# Mutating a minibinder against a tail fiber assembly protein

The starting design was a 67-residue minibinder that laid three strands and nearby loops against a tail fiber assembly protein from Enterobacterales.

Target sequence: MINLKNFQPYTPEEPPFAGAMYLKAATGEDWYDCQKSFADDTLKIAYNDDGVIVSASKDVSAMFPSGLSVAEVDASTATDLGALINGGWAYEDGKIAAVVLTQAQLVAAAVAQKALLMSQCTDKIAPLQDAVDLDIATDDEKAQLAAWKKYRVMLNRIDTSSEQDIKWPITPN

Starting design: MRRFKAFEKDNLAYIFAETEKGTFILVAQLELINGEWKKVEPKAIKEPLKKLSDEEVEKLLKIVGLE

Predicted starting complex, target first:
Amino acid sequence: MINLKNFQPYTPEEPPFAGAMYLKAATGEDWYDCQKSFADDTLKIAYNDDGVIVSASKDVSAMFPSGLSVAEVDASTATDLGALINGGWAYEDGKIAAVVLTQAQLVAAAVAQKALLMSQCTDKIAPLQDAVDLDIATDDEKAQLAAWKKYRVMLNRIDTSSEQDIKWPITPN
Amino acid sequence: MRRFKAFEKDNLAYIFAETEKGTFILVAQLELINGEWKKVEPKAIKEPLKKLSDEEVEKLLKIVGLE
Repeated sequence: MINLKNFQPYTPEEPPFAGAMYLKAATGEDWYDCQKSFADDTLKIAYNDDGVIVSASKDVSAMFPSGLSVAEVDASTATDLGALINGGWAYEDGKIAAVVLTQAQLVAAAVAQKALLMSQCTDKIAPLQDAVDLDIATDDEKAQLAAWKKYRVMLNRIDTSSEQDIKWPITPN
Repeated sequence: MRRFKAFEKDNLAYIFAETEKGTFILVAQLELINGEWKKVEPKAIKEPLKKLSDEEVEKLLKIVGLE
């Protein structure tokens, strides 16, 4: 199956359409000329220098793989193209496998998750706190406020700087 | 007569022109900015794409001066 690497912009000697965008693989193939070599019933994937899949199509004529490599894989390889191109999958030598996250990437994901959860609980707390401040809070609103504040305290204490498994507190409700 | 096809993804559009050999080549990329399509520098196309109708293609061709 086809695997053409590192398509980059270039200007052909006799461009069929002046001002159009042309790509050439590292091995010299023009992107448009090589399209006829792909089978109609295969899946075409584009992947970056780290092997991460960023584009996929059954229709090679709708692709423009600038700065990318293109490989042909069996159509049964993926049934959900959106999931295939979300950054979680890599291509190497005819095989597709889940991307293995580094320590730094895992820490960054934990930092982002904590920030998201902090923002969400702060949004829940704000109107409840307003009701208490105005002395119009119901007993239920007071109880919800206390539960969300406890959740926020627990969340804030989570250490995201290590590789330890994180136990996220359960949201109130 | 030269045929065109176009595709969209989110706020981006892509115009392809048919060559004499029957292949389609990328001739323009556009971005929807403040409700108006504007030509932009080409970047790698991200899938999945929605194919545009002939009427929509004709509208984009006027914007970029192709037809």

Binder Leu26 and Ile45 formed backbone hydrogen bonds with target Met21 and Phe64, respectively. Binder Arg2, Ala17, Ile25 and Val27 gathered around target Phe17, while binder Phe7 and Phe16 covered target Ala62.

All structures and effects here came from computation, and none from experiment. Each mutant was made from and compared with the reference, the best design so far.

## Ala17 to Leu, Ala44 to Ile

Two small binder residues grew: Ala17, which lay against target Phe17, and Ala44, in a loop beside target Ser66. The mutant ranked worse and could not be placed reliably on the target. Crowding may have been responsible, at either site.

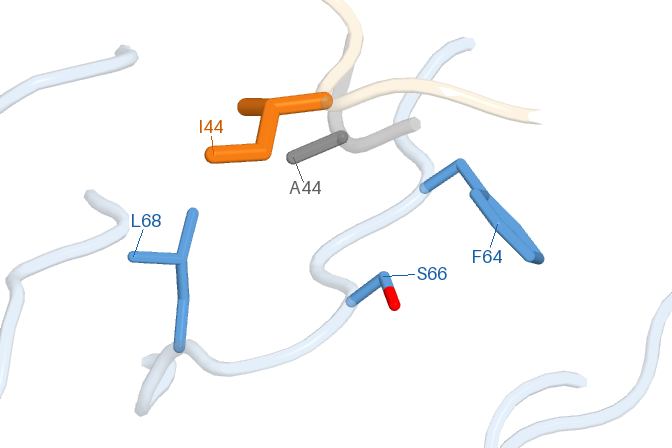
Ala44 to Ile, laid onto the reference pose near target Phe64, Ser66 and Leu68, with the old side chain gray, the new one orange and target residues blue. Each close-up shows one of several predicted models, with close polar atoms joined by dashes; some don't hold up in repeat predictions, and the text doesn't count them.

## Ile25 to Val

On the binder's third strand, Ile25 touched target Phe17, Ala20, Tyr22 and Tyr32. Trimming it to valine left predicted affinity about the same, and the reference stayed. Valine kept all but Tyr22, and binder Val27 reached target Ala20, although binder Lys5 and Phe7 lost their contacts. The extra methyl group seemed dispensable.

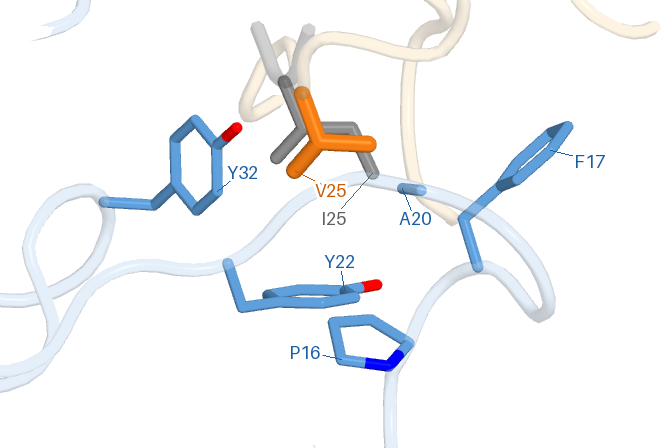
Ile25 to Val among target Phe17, Ala20, Tyr22 and Tyr32.

## Ala17 to Glu

Binder Ala17, on the second strand against target Phe17, became glutamate. Predicted affinity fell sharply, and no dependable arrangement of the complex emerged. A negative charge beside an aromatic ring would probably give up water and gain little in return.

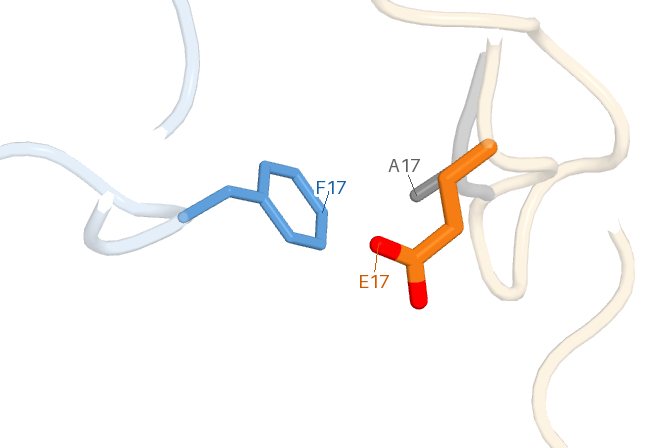
Ala17 to Glu beside target Phe17.

## Ile25 to Thr, Ala44 to Pro

Threonine replaced binder Ile25 amid target Phe17, Ala20, Tyr22 and Tyr32, and proline replaced Ala44 next to target Ser66. This mutant was far inferior by the score, with its position on the target uncertain. A hydroxyl in a greasy patch or a constrained loop could each explain that.

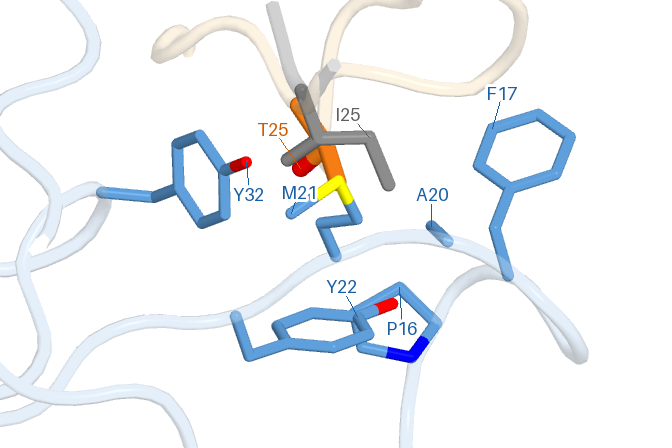
Ile25 to Thr with target Phe17, Ala20, Tyr22 and Tyr32.

## Arg2 to Thr, Ala17 to Val, Ile45 to Tyr, Leu49 to Asn

Binder Arg2 and Ala17 had flanked target Phe17, Ile45 had paired with target Phe64, and Leu49 had grazed target Ala62. The predicted effect of replacing them was negative.

Val17 still met target Phe17, but Thr2 and Asn49 made no lasting contact. Tyr45 lay against target Met63 and Phe64 and hydrogen-bonded to the backbone of Ala62 and Phe64. The original backbone-to-backbone bond was gone, which may have contributed.

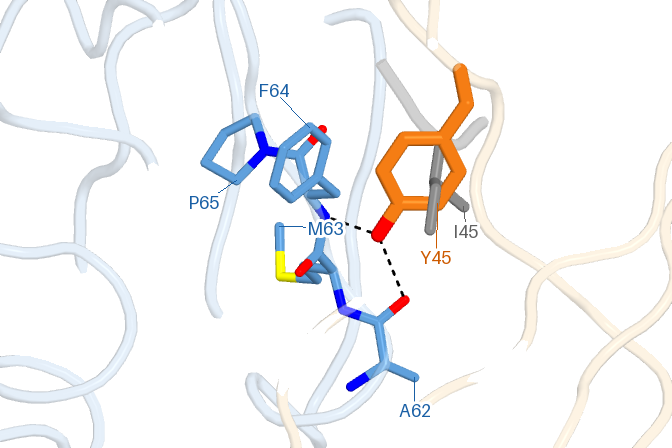
Ile45 to Tyr near target Ala62, Met63 and Phe64.

## Phe24 to Trp, Ile25 to Val, Val27 to Ile, Lys50 to Arg

Along the binder's third strand, Phe24 had brushed target Tyr32 and Ser61, Ile25 had sat in the aromatic patch, and Val27 had touched target Phe17. Loop residue Lys50 had no stable partner. This mutant ranked better and became the reference.

Trp24 rested on target Ser61, Val25 gave up target Tyr22, Ile27 spanned target Phe17 and Ala20, and Arg50 stayed free. The larger side chains at 24 and 27 plausibly filled the interface more fully, though neither was tested alone.

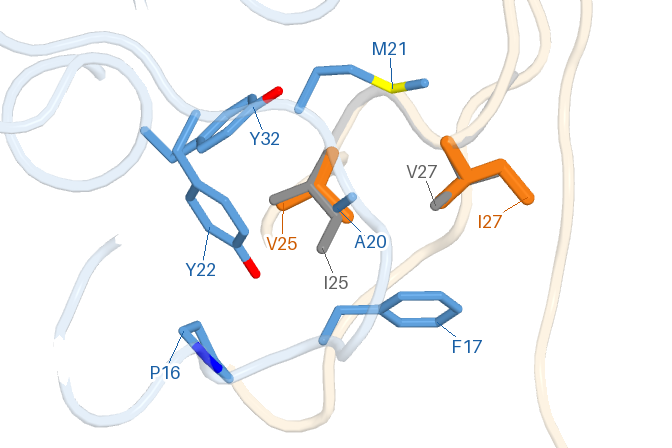
Ile25 to Val and Val27 to Ile with target Phe17, Ala20, Tyr22 and Tyr32.

## Phe16 to Leu, Ala28 to Pro, Lys46 to Ile, Leu49 to Ile

Binder Phe16 had covered target Ala62, while Ala28, Lys46 and Leu49 had only skimmed target Met21, Val54 and Ala62, respectively. Predicted affinity was much lower, and the mutant found no convincing placement. Proline, lacking a backbone NH, may have disrupted the third strand, or the missing ring at 16 may have mattered.

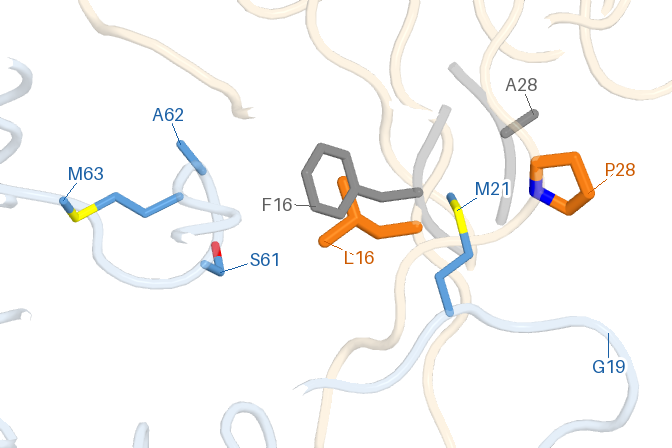
Phe16 to Leu and Ala28 to Pro near target Met21, Ser61 and Ala62.

## Phe7 to Tyr

Phe7, on the binder's first strand over target Ala62, gained a hydroxyl. Predicted affinity rose, and Tyr7 was carried forward.

The ring stayed on Ala62. Elsewhere, binder Ile45 gained a backbone hydrogen bond to target Ser55 and binder Pro48 met target Ile85, while binder Glu47 left target Ala56 and Ser57. The hydroxyl itself showed no bond to the target, so its own contacts did not explain the gain.

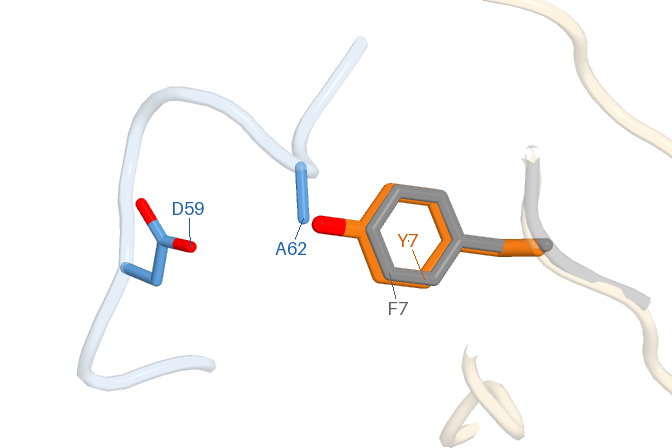
Phe7 to Tyr beside target Asp59 and Ala62.

## Ala17 to Val, Glu47 to Leu

Binder Ala17 faced target Phe17, and Glu47 now just reached target Ile85. With valine and leucine there, the design was inferior by the score. Val17 kept its partner and Leu47 settled on target Ala56 and Ser57, but binder Pro48 lost target Ile85. Leucine may have been a poor match for that partly polar surface.

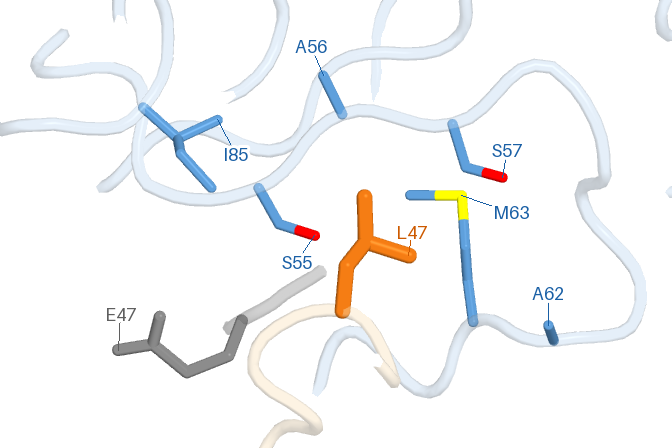
Glu47 to Leu with target Ala56, Ser57 and Ile85.

## Met1 to Gln, Lys5 to Arg, Lys46 to Pro, Glu47 to Phe

In the binder, Met1 had been free, Lys5 had hydrogen-bonded to target Ser61, Lys46 had leaned on target Val54, and Glu47 had grazed target Ile85. Together these mutations lowered predicted affinity.

Arg5 preserved the hydrogen bond and Gln1 remained free, but Pro46 lost target Val54 and Phe47 merely brushed target Ser55. Binder Ala44 and Pro48 also shed contacts, suggesting a distorted loop.

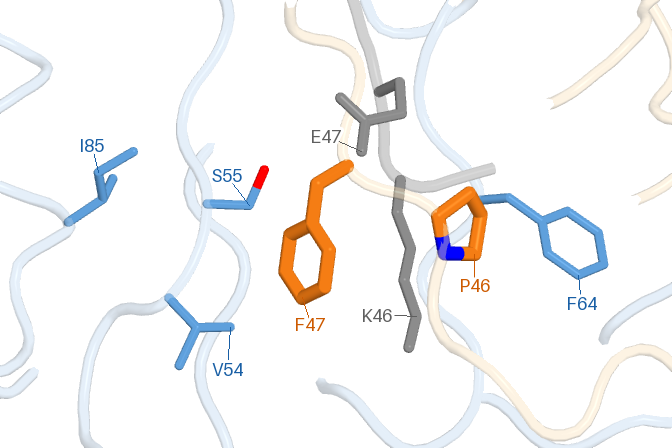
Glu47 to Phe and Lys46 to Pro near target Val54, Ser55 and Ile85.

## Lys9 to Val, Ile15 to Leu, Trp24 to Phe, Val25 to Ile

Binder Lys9 and Ile15 had no regular target partners, Trp24 rested on target Ser61, and Val25 met target Phe17, Ala20 and Tyr32. The mutant ranked worse.

Ile25 matched valine's contacts, but Phe24 only skimmed the target, and binder Ile27 lost target Ala20. Since isoleucine and valine at 25 had ranked alike, losing tryptophan was a plausible cause, although Val9 and Leu15 could have acted through the fold.

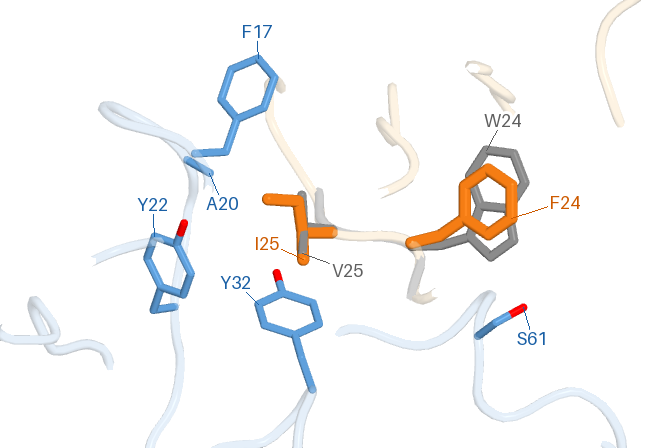
Val25 to Ile and Trp24 to Phe with target Phe17, Tyr32 and Ser61.

## Phe16 to His, Lys46 to Arg

Histidine replaced binder Phe16 over target Ala62, and arginine replaced Lys46 against target Val54. The predicted effect was strongly negative. Both contacts vanished, leaving His16 faintly touching target Ser61. The smaller, polar ring probably covered alanine's methyl group poorly, though Arg46 may have shared the blame.

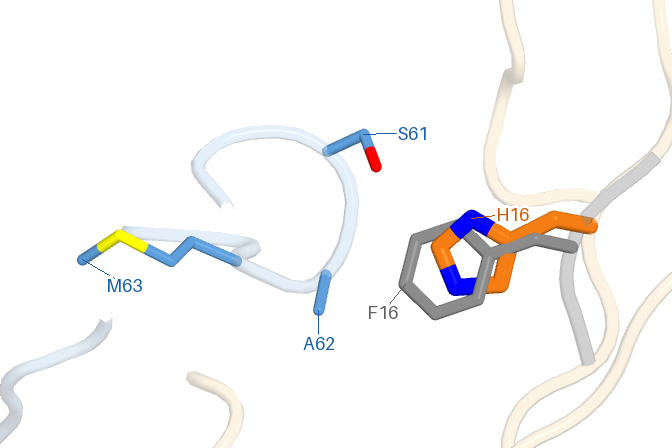
Phe16 to His beside target Ser61, Ala62 and Met63.

## Tyr7 to Gln, Glu47 to Trp

Binder Tyr7 had lain over target Ala62, and Glu47 at the edge of target Ile85. Their replacement ranked far worse. Gln7 scarcely reached Ala62, and Trp47, despite its bulk, still only grazed Ile85. This again suggested that target Ala62 favored an aromatic cover.

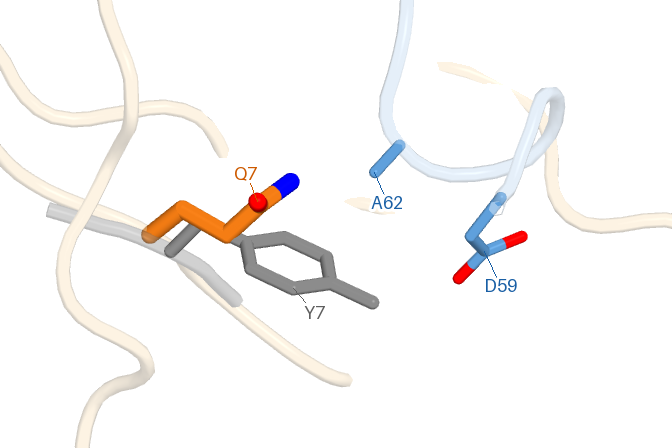
Tyr7 to Gln near target Asp59 and Ala62.

## Ala17 to Tyr, Ile27 to Val

Both binder residues had touched target Phe17, and Ile27 also target Ala20. Predicted affinity was lower after the exchange. The new side chains kept those partners, but binder Arg2 lost target Phe17. Perhaps tyrosine displaced it, or valine filled the space less snugly.

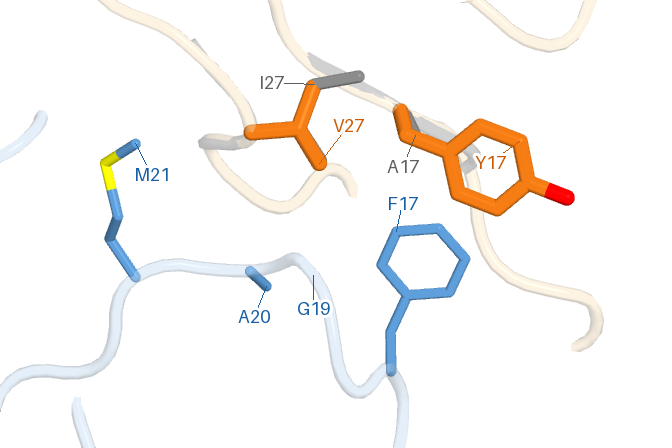
Ile27 to Val and Ala17 to Tyr with target Phe17 and Ala20.

## Ala17 to Met, Ala44 to Gly

Binder Ala17 grew beside target Phe17, while Ala44, now against target Ser66 and Leu68, lost its methyl group. By the score, the result was far inferior.

Met17 and Gly44 made only glancing contacts, and binder Ile27 and Arg2 both left target Phe17. A new salt bridge from binder Lys5 to target Asp59 did not compensate. A disturbed cluster and a floppier loop were both possible causes.

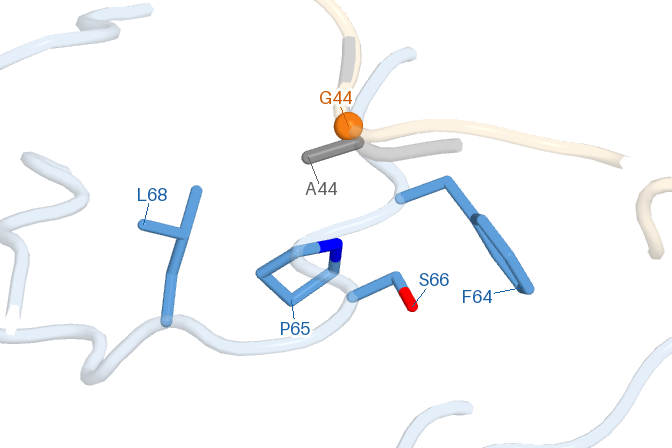
Ala44 to Gly near target Phe64, Ser66 and Leu68.

## Ala17 to Val, Pro42 to Ala

Valine replaced binder Ala17 at target Phe17, and alanine replaced loop residue Pro42 against target Met21 and Phe64. The predicted effect was positive, making this the reference.

Both positions kept their partners, while binder Glu47 regained target Ala56 and binder Ala44 and Pro48 lost contacts. Val17 had also appeared in mutants that ranked worse, so either its companions had masked a benefit or Ala42 helped here, perhaps by relaxing the loop.

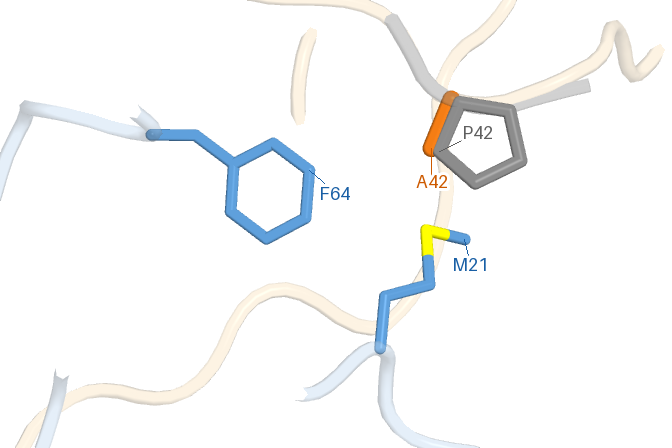
Pro42 to Ala beside target Met21 and Phe64.

## Lys46 to Pro

Binder Lys46, by now in only light contact with target Val54, became proline. Predicted affinity fell steeply. Pro46 had no persistent target contact, but so small a loss hardly explained the drop. More likely, proline strained the backbone next to binder Ile45, which paired with target Phe64.

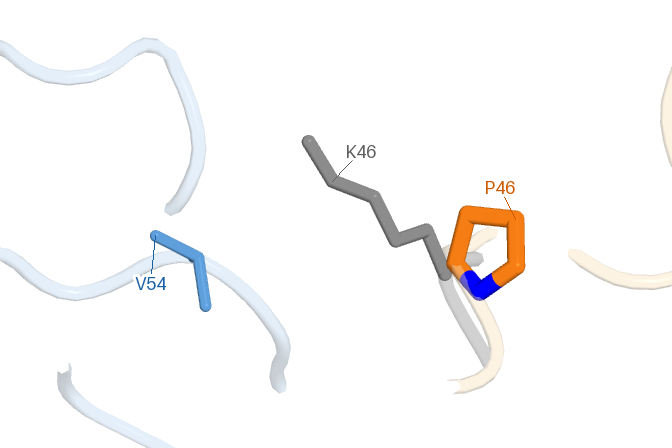
Lys46 to Pro near target Val54.

## The retained mutations and what the target favored

The best design carried Phe7 to Tyr, Ala17 to Val, Phe24 to Trp, Ile25 to Val, Val27 to Ile, Pro42 to Ala and Lys50 to Arg. It ranked far better than the start, with a confidently predicted interface.

Final design: MRRFKAYEKDNLAYIFVETEKGTWVLIAQLELINGEWKKVEAKAIKEPLRKLSDEEVEKLLKIVGLE

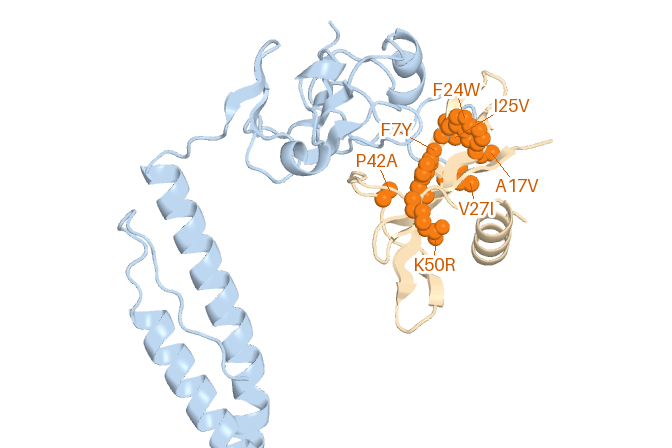
The whole final complex, with the target pale blue, the binder pale orange and side chains that differ from the start as orange spheres.

The predictions favored a binder anchored by backbone hydrogen bonds from Leu26 to target Met21 and from Ile45 to target Phe64, with Ala42 resting against both target residues. Around target Phe17, Ala20 and Tyr32, they favored compact nonpolar binder residues: alanine or valine at 17, valine or isoleucine at 25, and isoleucine at 27.

Over target Ser61 and Ala62, they preferred the binder's aromatic Tyr7, Phe16 and Trp24, alongside a hydrogen bond from Lys5. Binder Glu47 ended up hydrogen-bonded to target Ser55 and the backbone of Ala56, consistent with keeping that position polar.

The clearest things to avoid, each tested alone, were glutamate at binder position 17 and proline at 46. Combined mutations argued more tentatively against long or bulky side chains at 17, a polar residue at 25, greasy residues at 47, replacing Ala44, and giving up the six-membered rings at 7 and 16.